# Minibinder swaps against a DUF5071 domain-containing protein

The binder covered a mostly helical, largely nonpolar surface of a DUF5071 domain-containing protein from Bacillales, with glutamates along its edges.

Target sequence: MLKKGWVYLEASVEQLLTLSEEEKRSNLPFVLEWLKVGEIERNEGLAELLLQYPAEITPFIFELLEGEAMDYDLKKWMMENVICKLPFFVKIALEEQLQRIAQLPTDEERKRKLHEVAQTVLDSFI

Starting binder, 64 residues: SSERFAKKMKETAFLAVELLEPGNNPSKEEIKEAIRLVEELKEMGMDPEDADEMLEYLEDKLNQ

Binder helix 1 lay along target Phe88, Phe89, Ile92 and Ala93, reaching toward Ala55 and Pro59. Helix 3 met target Pro54, Pro87 and the same phenylalanines.

All structures and binding changes here were computed, and none was confirmed by measurement. Each swap was made in the binder and compared with the working design, the best so far.

## Ala13Gly

Variant Ala13Gly showed a large loss in predicted affinity. In helix 1, Ala13 had rested against target Phe89 and Ile92, whereas the glycine design could not be placed reliably. Removing the methyl group probably cost both nonpolar contact and helix stability.

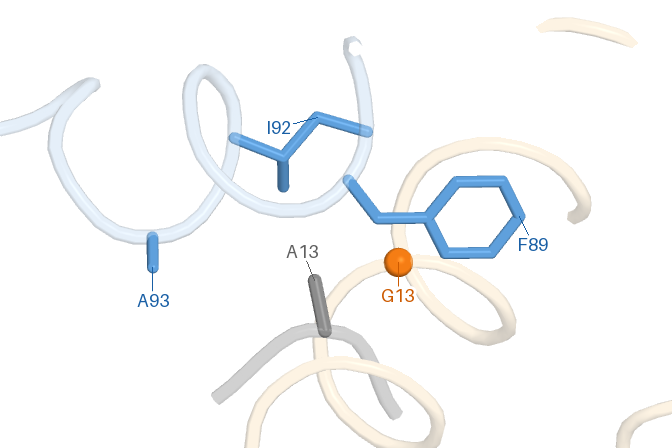
Ala13Gly beside target Phe89, Ile92 and Ala93, with the old side chain gray, the new one orange and target residues blue. Only one of the repeated predictions is pictured each time, with dashes for its possible hydrogen bonds; the text counts only contacts that most of the models share.

## Glu53Trp

Glu53Trp gave a looser predicted binder than the working design. Glu53, in helix 3, had leaned on target Pro87. Tryptophan left the binding arrangement uncertain, perhaps because its rigid rings suited that spot less than a flexible, charged chain.

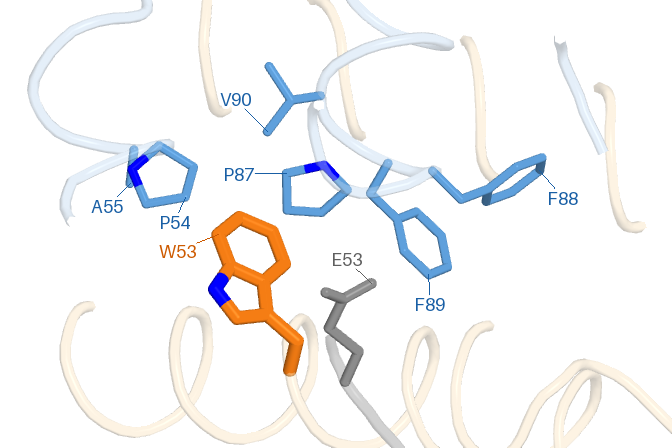
Glu53Trp near target Pro87, Phe88 and Phe89.

## Ala13Trp

Ala13Trp was expected to lower affinity sharply. No dependable complex emerged, suggesting that the space alanine filled against target Phe89 and Ile92 could not take so large a side chain.

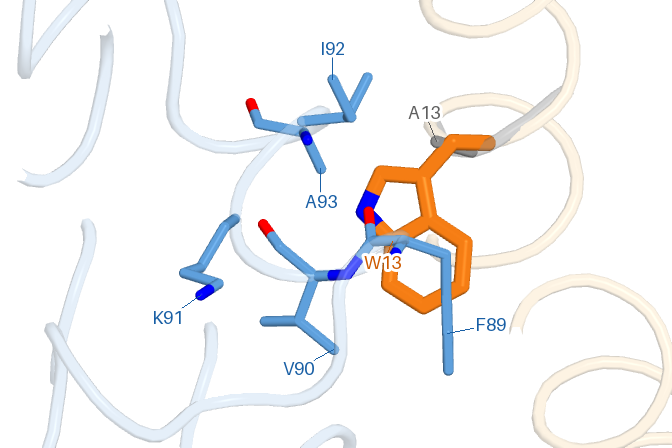
Ala13Trp overlaid on the earlier design's pose, near target Phe89, Ile92 and Ala93.

## Asp50Phe

With Asp50Phe, the binder's modelled hold loosened greatly. Asp50, in helix 3, had lain against target Phe88. Aromatic rings often pair well, but this design had no clear placement, and the contacts did not reveal why.

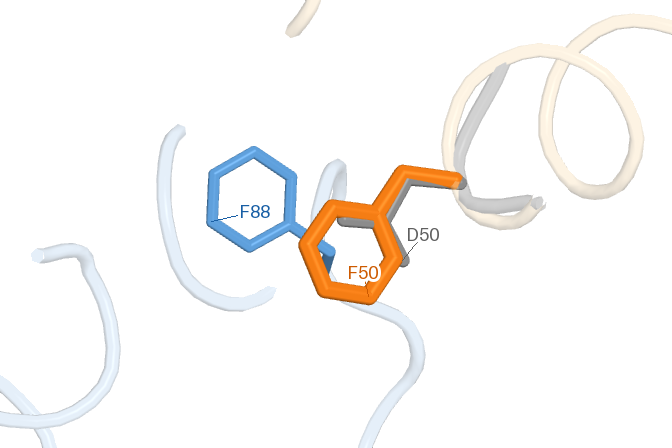
Asp50Phe overlaid on the earlier design's pose, beside target Phe88.

## Met9Leu

The change to leucine at Met9 tightened the predicted hold. In helix 1, methionine had touched target Phe88, and leucine reached Ile92 as well. Its branched, less flexible chain may have fitted these nonpolar neighbours better. The gain came even though binder Lys10 lost its contact with Ile92 and its salt bridge to Glu95. Met9Leu was carried forward.

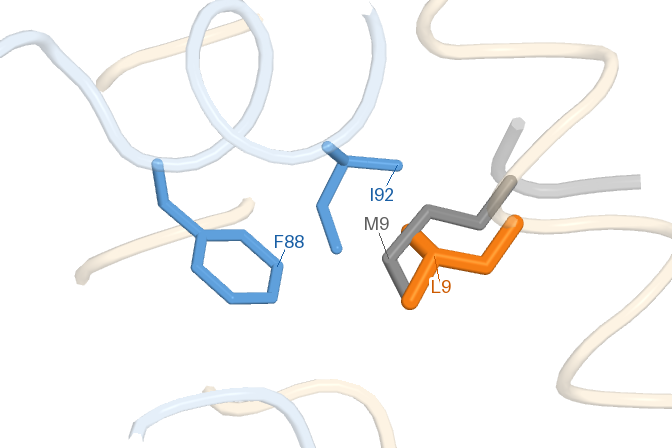
Met9Leu with target Phe88 and Ile92.

## Leu20Ala

The prediction for Leu20Ala was impaired binding. Leu20, late in helix 1, had pressed against target Phe89, while alanine only grazed Ala55. Binder Lys10 regained contact with Ile92, but that apparently did not make up for uncovering part of the phenylalanine ring.

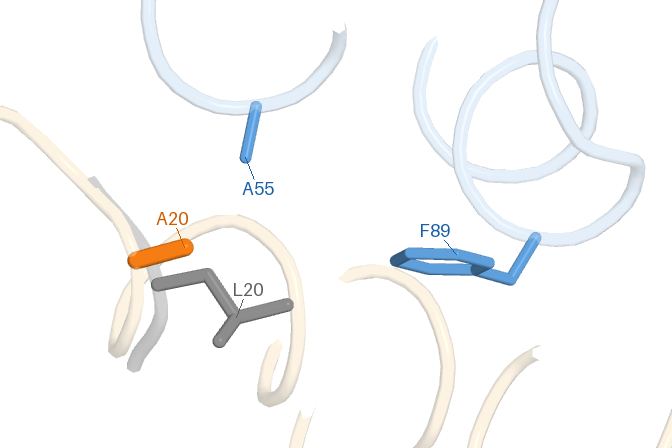
Leu20Ala with target Ala55 and Phe89.

## Glu53Tyr

Variant Glu53Tyr suffered a large drop in computed affinity. Tyrosine kept glutamate's contact with target Pro87 and added Phe88. Binder Met54 also reached Phe88, and Lys10 met Ile92 and Glu95, but Leu9 lost Phe88. The rearrangement may have disturbed a better fit around that ring; added contacts alone were a poor guide.

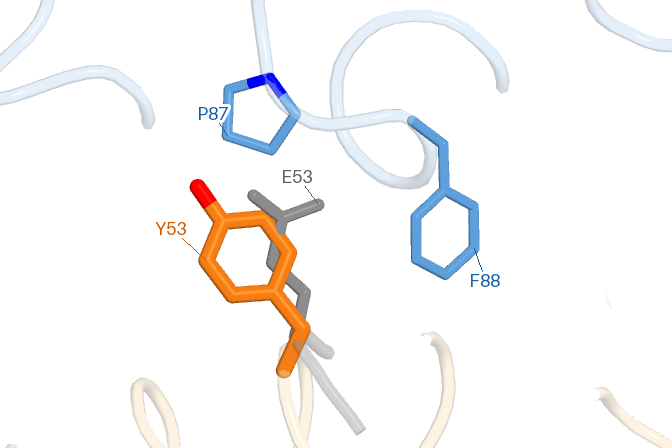
Glu53Tyr with target Pro87 and Phe88.

## Asp50Ile

Asp50Ile produced a much looser predicted binder. Isoleucine touched target Phe88 as aspartate had, but binder Leu9 and Met46 both lost contact with it. A nonpolar chain branching close to the backbone may have upset the way these residues shared the ring.

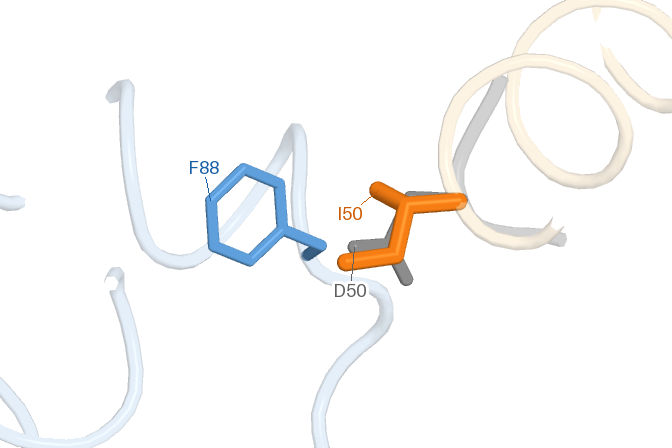
Asp50Ile beside target Phe88.

## Asp50His

Asp50His was expected to raise affinity. Histidine kept the contact with target Phe88, and no neighbouring contacts were lost. Since phenylalanine and isoleucine had fared badly here, the benefit plausibly came from a compact ring that remained polar. Asp50His joined Met9Leu in the working design.

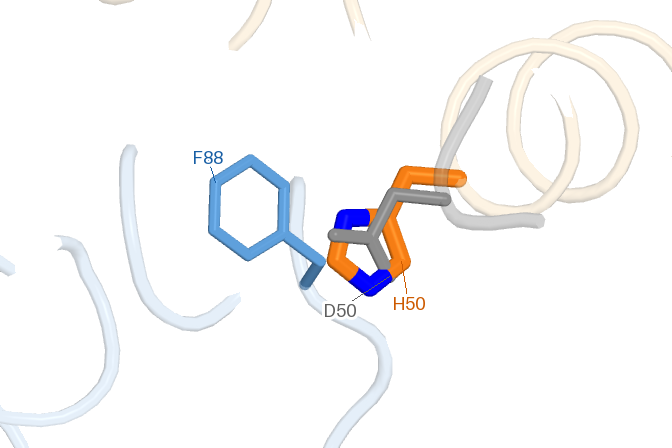
Asp50His beside target Phe88.

## Pro22Arg

With Pro22Arg, the modelled hold tightened. Pro22, in the loop after helix 1, had touched target Glu56 and Pro59, yet arginine made no lasting contact with the target. Direct contacts therefore did not explain the gain, though a freer loop or longer-range attraction to Glu56 might have contributed. Pro22Arg was kept as well.

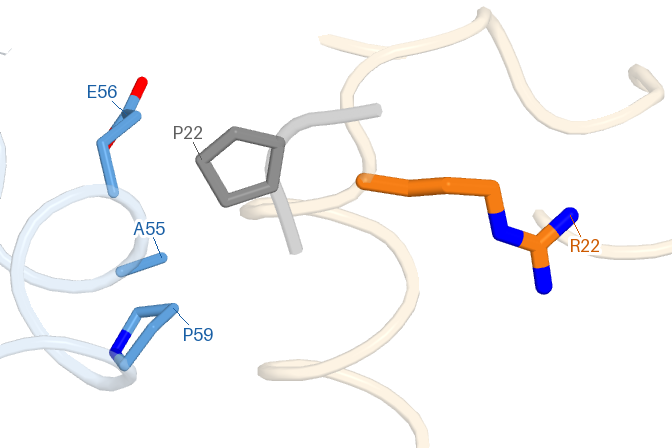
Pro22Arg near target Ala55, Glu56 and Pro59.

## Lys10Gly

The change to glycine at Lys10 left the predicted hold far looser. By this stage, the helix 1 lysine formed a salt bridge with target Glu96. Glycine gave no trustworthy complex, probably because it both removed that charge pair and weakened the helix.

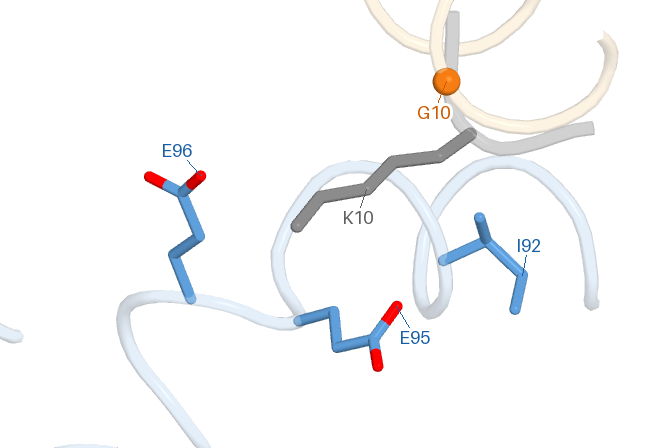
Lys10Gly overlaid on the earlier design's pose, near target Ile92, Glu95 and Glu96.

## Phe14Val

The prediction for Phe14Val was essentially unaltered binding. In the working design, this helix 1 phenylalanine only brushed target Phe62 and Ala93, while valine sat against Ala93. The large ring seemed to contribute little that valine could not replace. Phe14 was retained.

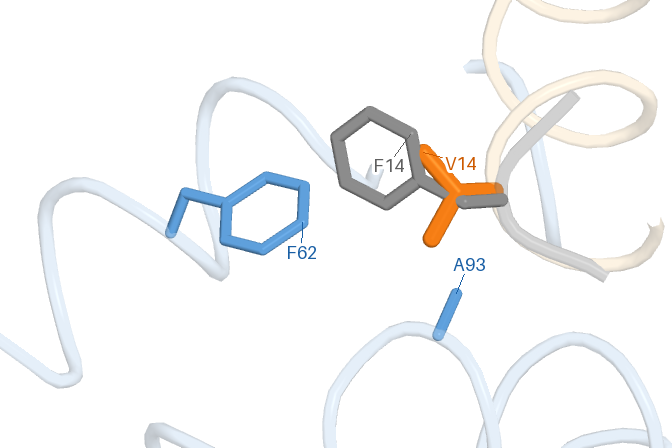
Phe14Val with target Phe62 and Ala93.

## Ala13Ile

Variant Ala13Ile showed a steep fall in predicted affinity. Alanine's fit against target Phe89 and Ile92 gave way to an uncertain complex. Taken with glycine and tryptophan, this suggested a site that needed a methyl group and had room for little more.

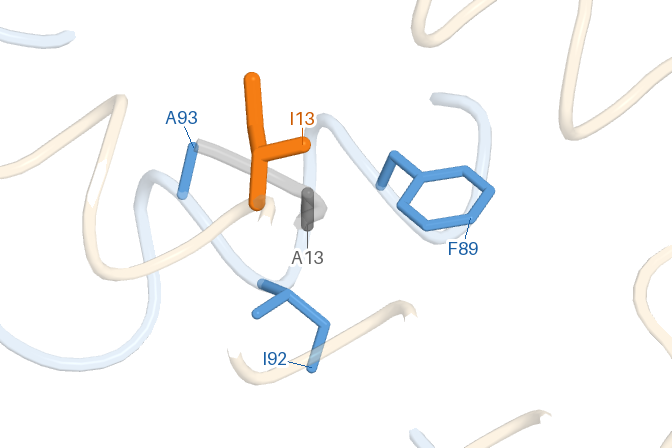
Ala13Ile near target Phe89, Ile92 and Ala93.

## Glu53Ser

Glu53Ser yielded a far looser predicted binder. Glutamate had reached target Pro87, but the serine design found no reliable position. Since both small and aromatic replacements lost ground, glutamate's combination of length, charge and helix preference may have mattered.

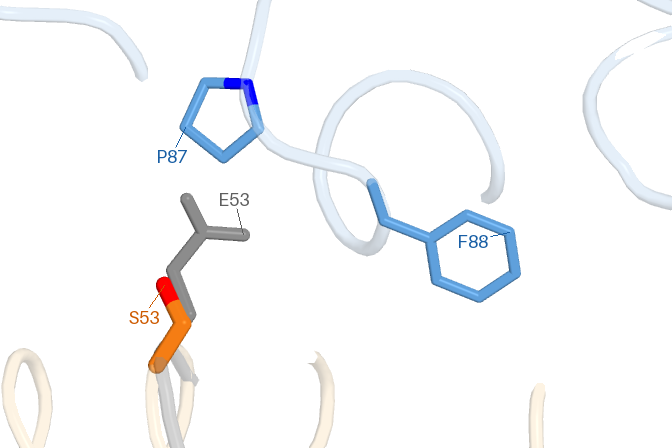
Glu53Ser overlaid on the earlier design's pose, near target Pro87 and Phe88.

## Glu21Met

Glu21Met was expected to lower affinity. At the end of helix 1, glutamate had rested on target Pro59. Methionine met Ala55 and Thr58 instead, and binder Glu53 gained a hydrogen bond to the backbone of target Phe88. These additions apparently did not offset leaving Pro59.

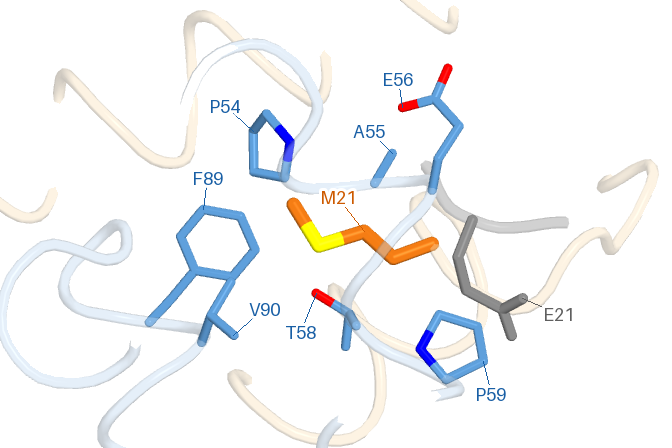
Glu21Met near target Ala55, Thr58 and Pro59.

## His50Leu

With His50Leu, the computed hold loosened greatly. Histidine had lain against target Phe88, whereas the leucine design could not be positioned with confidence. Every purely nonpolar side chain tried here had now fared badly, suggesting that polarity mattered despite the aromatic neighbour.

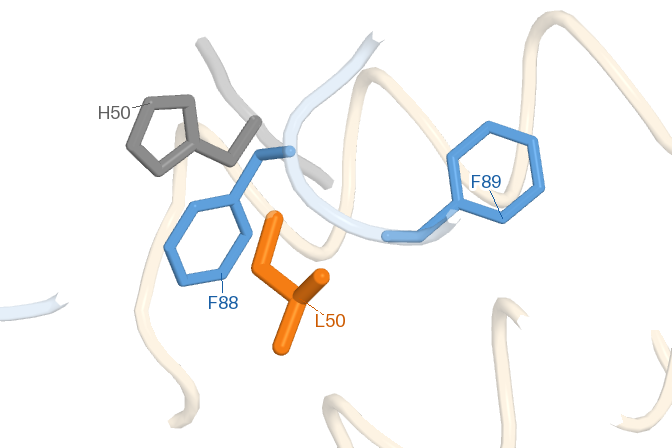
His50Leu overlaid on the earlier design's pose, near target Phe88 and Phe89.

## Met54Asp

The change to aspartate at Met54 made the predicted hold much looser. Methionine had extended from helix 3 onto target Phe89, and no convincing complex formed without it. A short, charged chain would probably cover that ring poorly and be costly to bury.

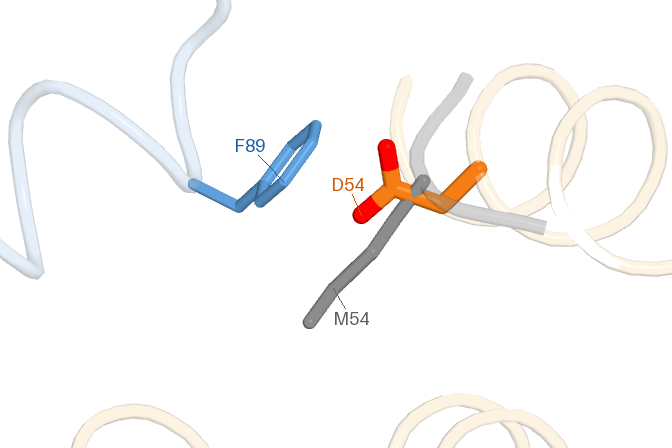
Met54Asp overlaid on the earlier design's pose, beside target Phe89.

## Ala16Arg

The prediction for Ala16Arg was severely impaired binding. Ala16, in helix 1, had sat against target Phe89, and arginine left the placement unresolved. Its bulk, its charge or both probably conflicted with this close, nonpolar contact.

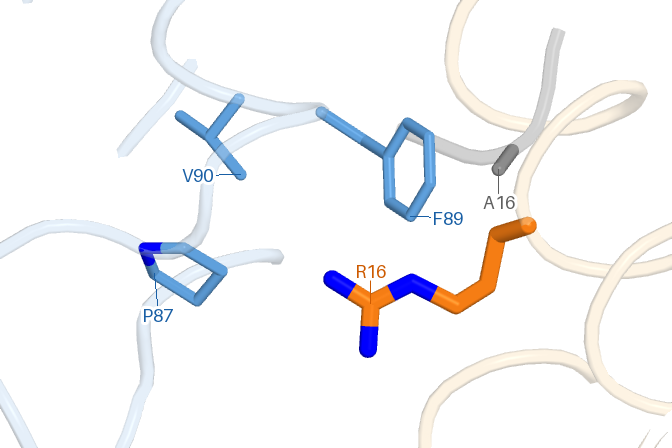
Ala16Arg near target Pro87, Phe89 and Val90.

## Glu21Asp

Variant Glu21Asp lost predicted affinity. The shorter acid gave up target Pro59 and lay near the like charge of Glu56, while binder Val17 lost Ala93. Binder Arg22 gained contacts with target Arg25 and Glu56, and Glu53 hydrogen-bonded to the Phe88 backbone, without rescuing the design. As with methionine, leaving Pro59 may have hurt, here compounded by repulsion.

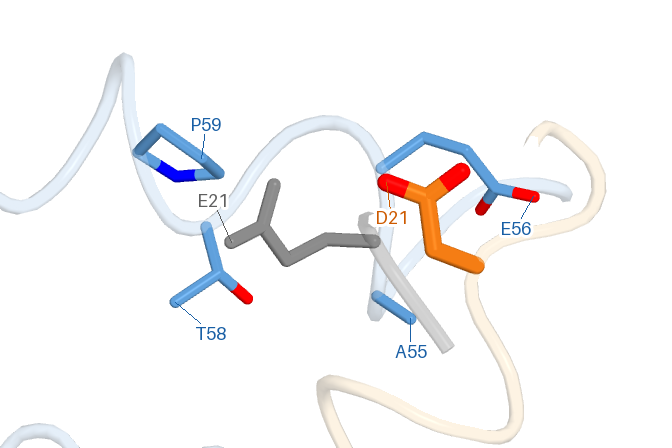
Glu21Asp near target Ala55, Glu56 and Pro59.

## The final design

The best design combined Met9Leu, Asp50His and Pro22Arg. It was predicted to bind far better than the start, with a confidently modelled interface.

Final binder sequence: SSERFAKKLKETAFLAVELLERGNNPSKEEIKEAIRLVEELKEMGMDPEHADEMLEYLEDKLNQ

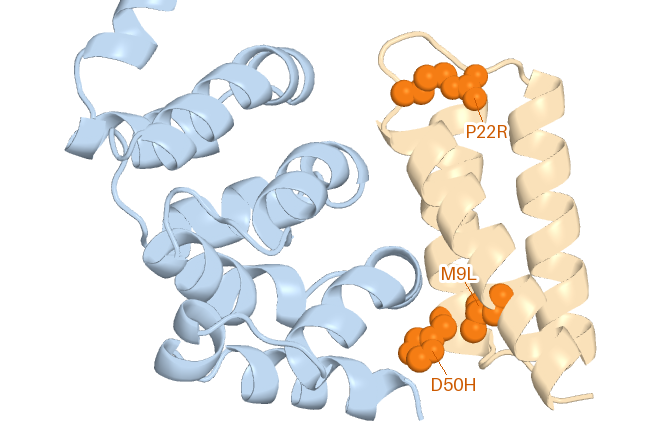
The final complex, with the target pale blue, the binder pale orange and side chains that differ from the start shown as orange spheres.

## What this target wanted from a binder

The predictions favored close coverage of target Phe88 and Phe89. Around Phe89, the binder did best with alanine at 13 and 16 and longer nonpolar chains at Leu20 and Met54. Binder Val17 and Tyr57 also touched that ring but were never varied. At Phe88, the favored partners were Leu9, which also reached Ile92, and the polar ring of His50, alongside the untested Met46.

At the edges, the predictions favored binder Lys10 near target Glu96, Glu21 against Pro59 and Glu53 against Pro87. Arginine was preferred to proline at 22 despite making no stable contact, and position 14 accepted either phenylalanine or valine.

The swaps to avoid, by these predictions, were glycine at 10 or 13, bulk at 13, arginine at 16, alanine at 20, methionine or aspartate at 21, purely nonpolar chains at 50, aromatics or serine at 53, and aspartate at 54.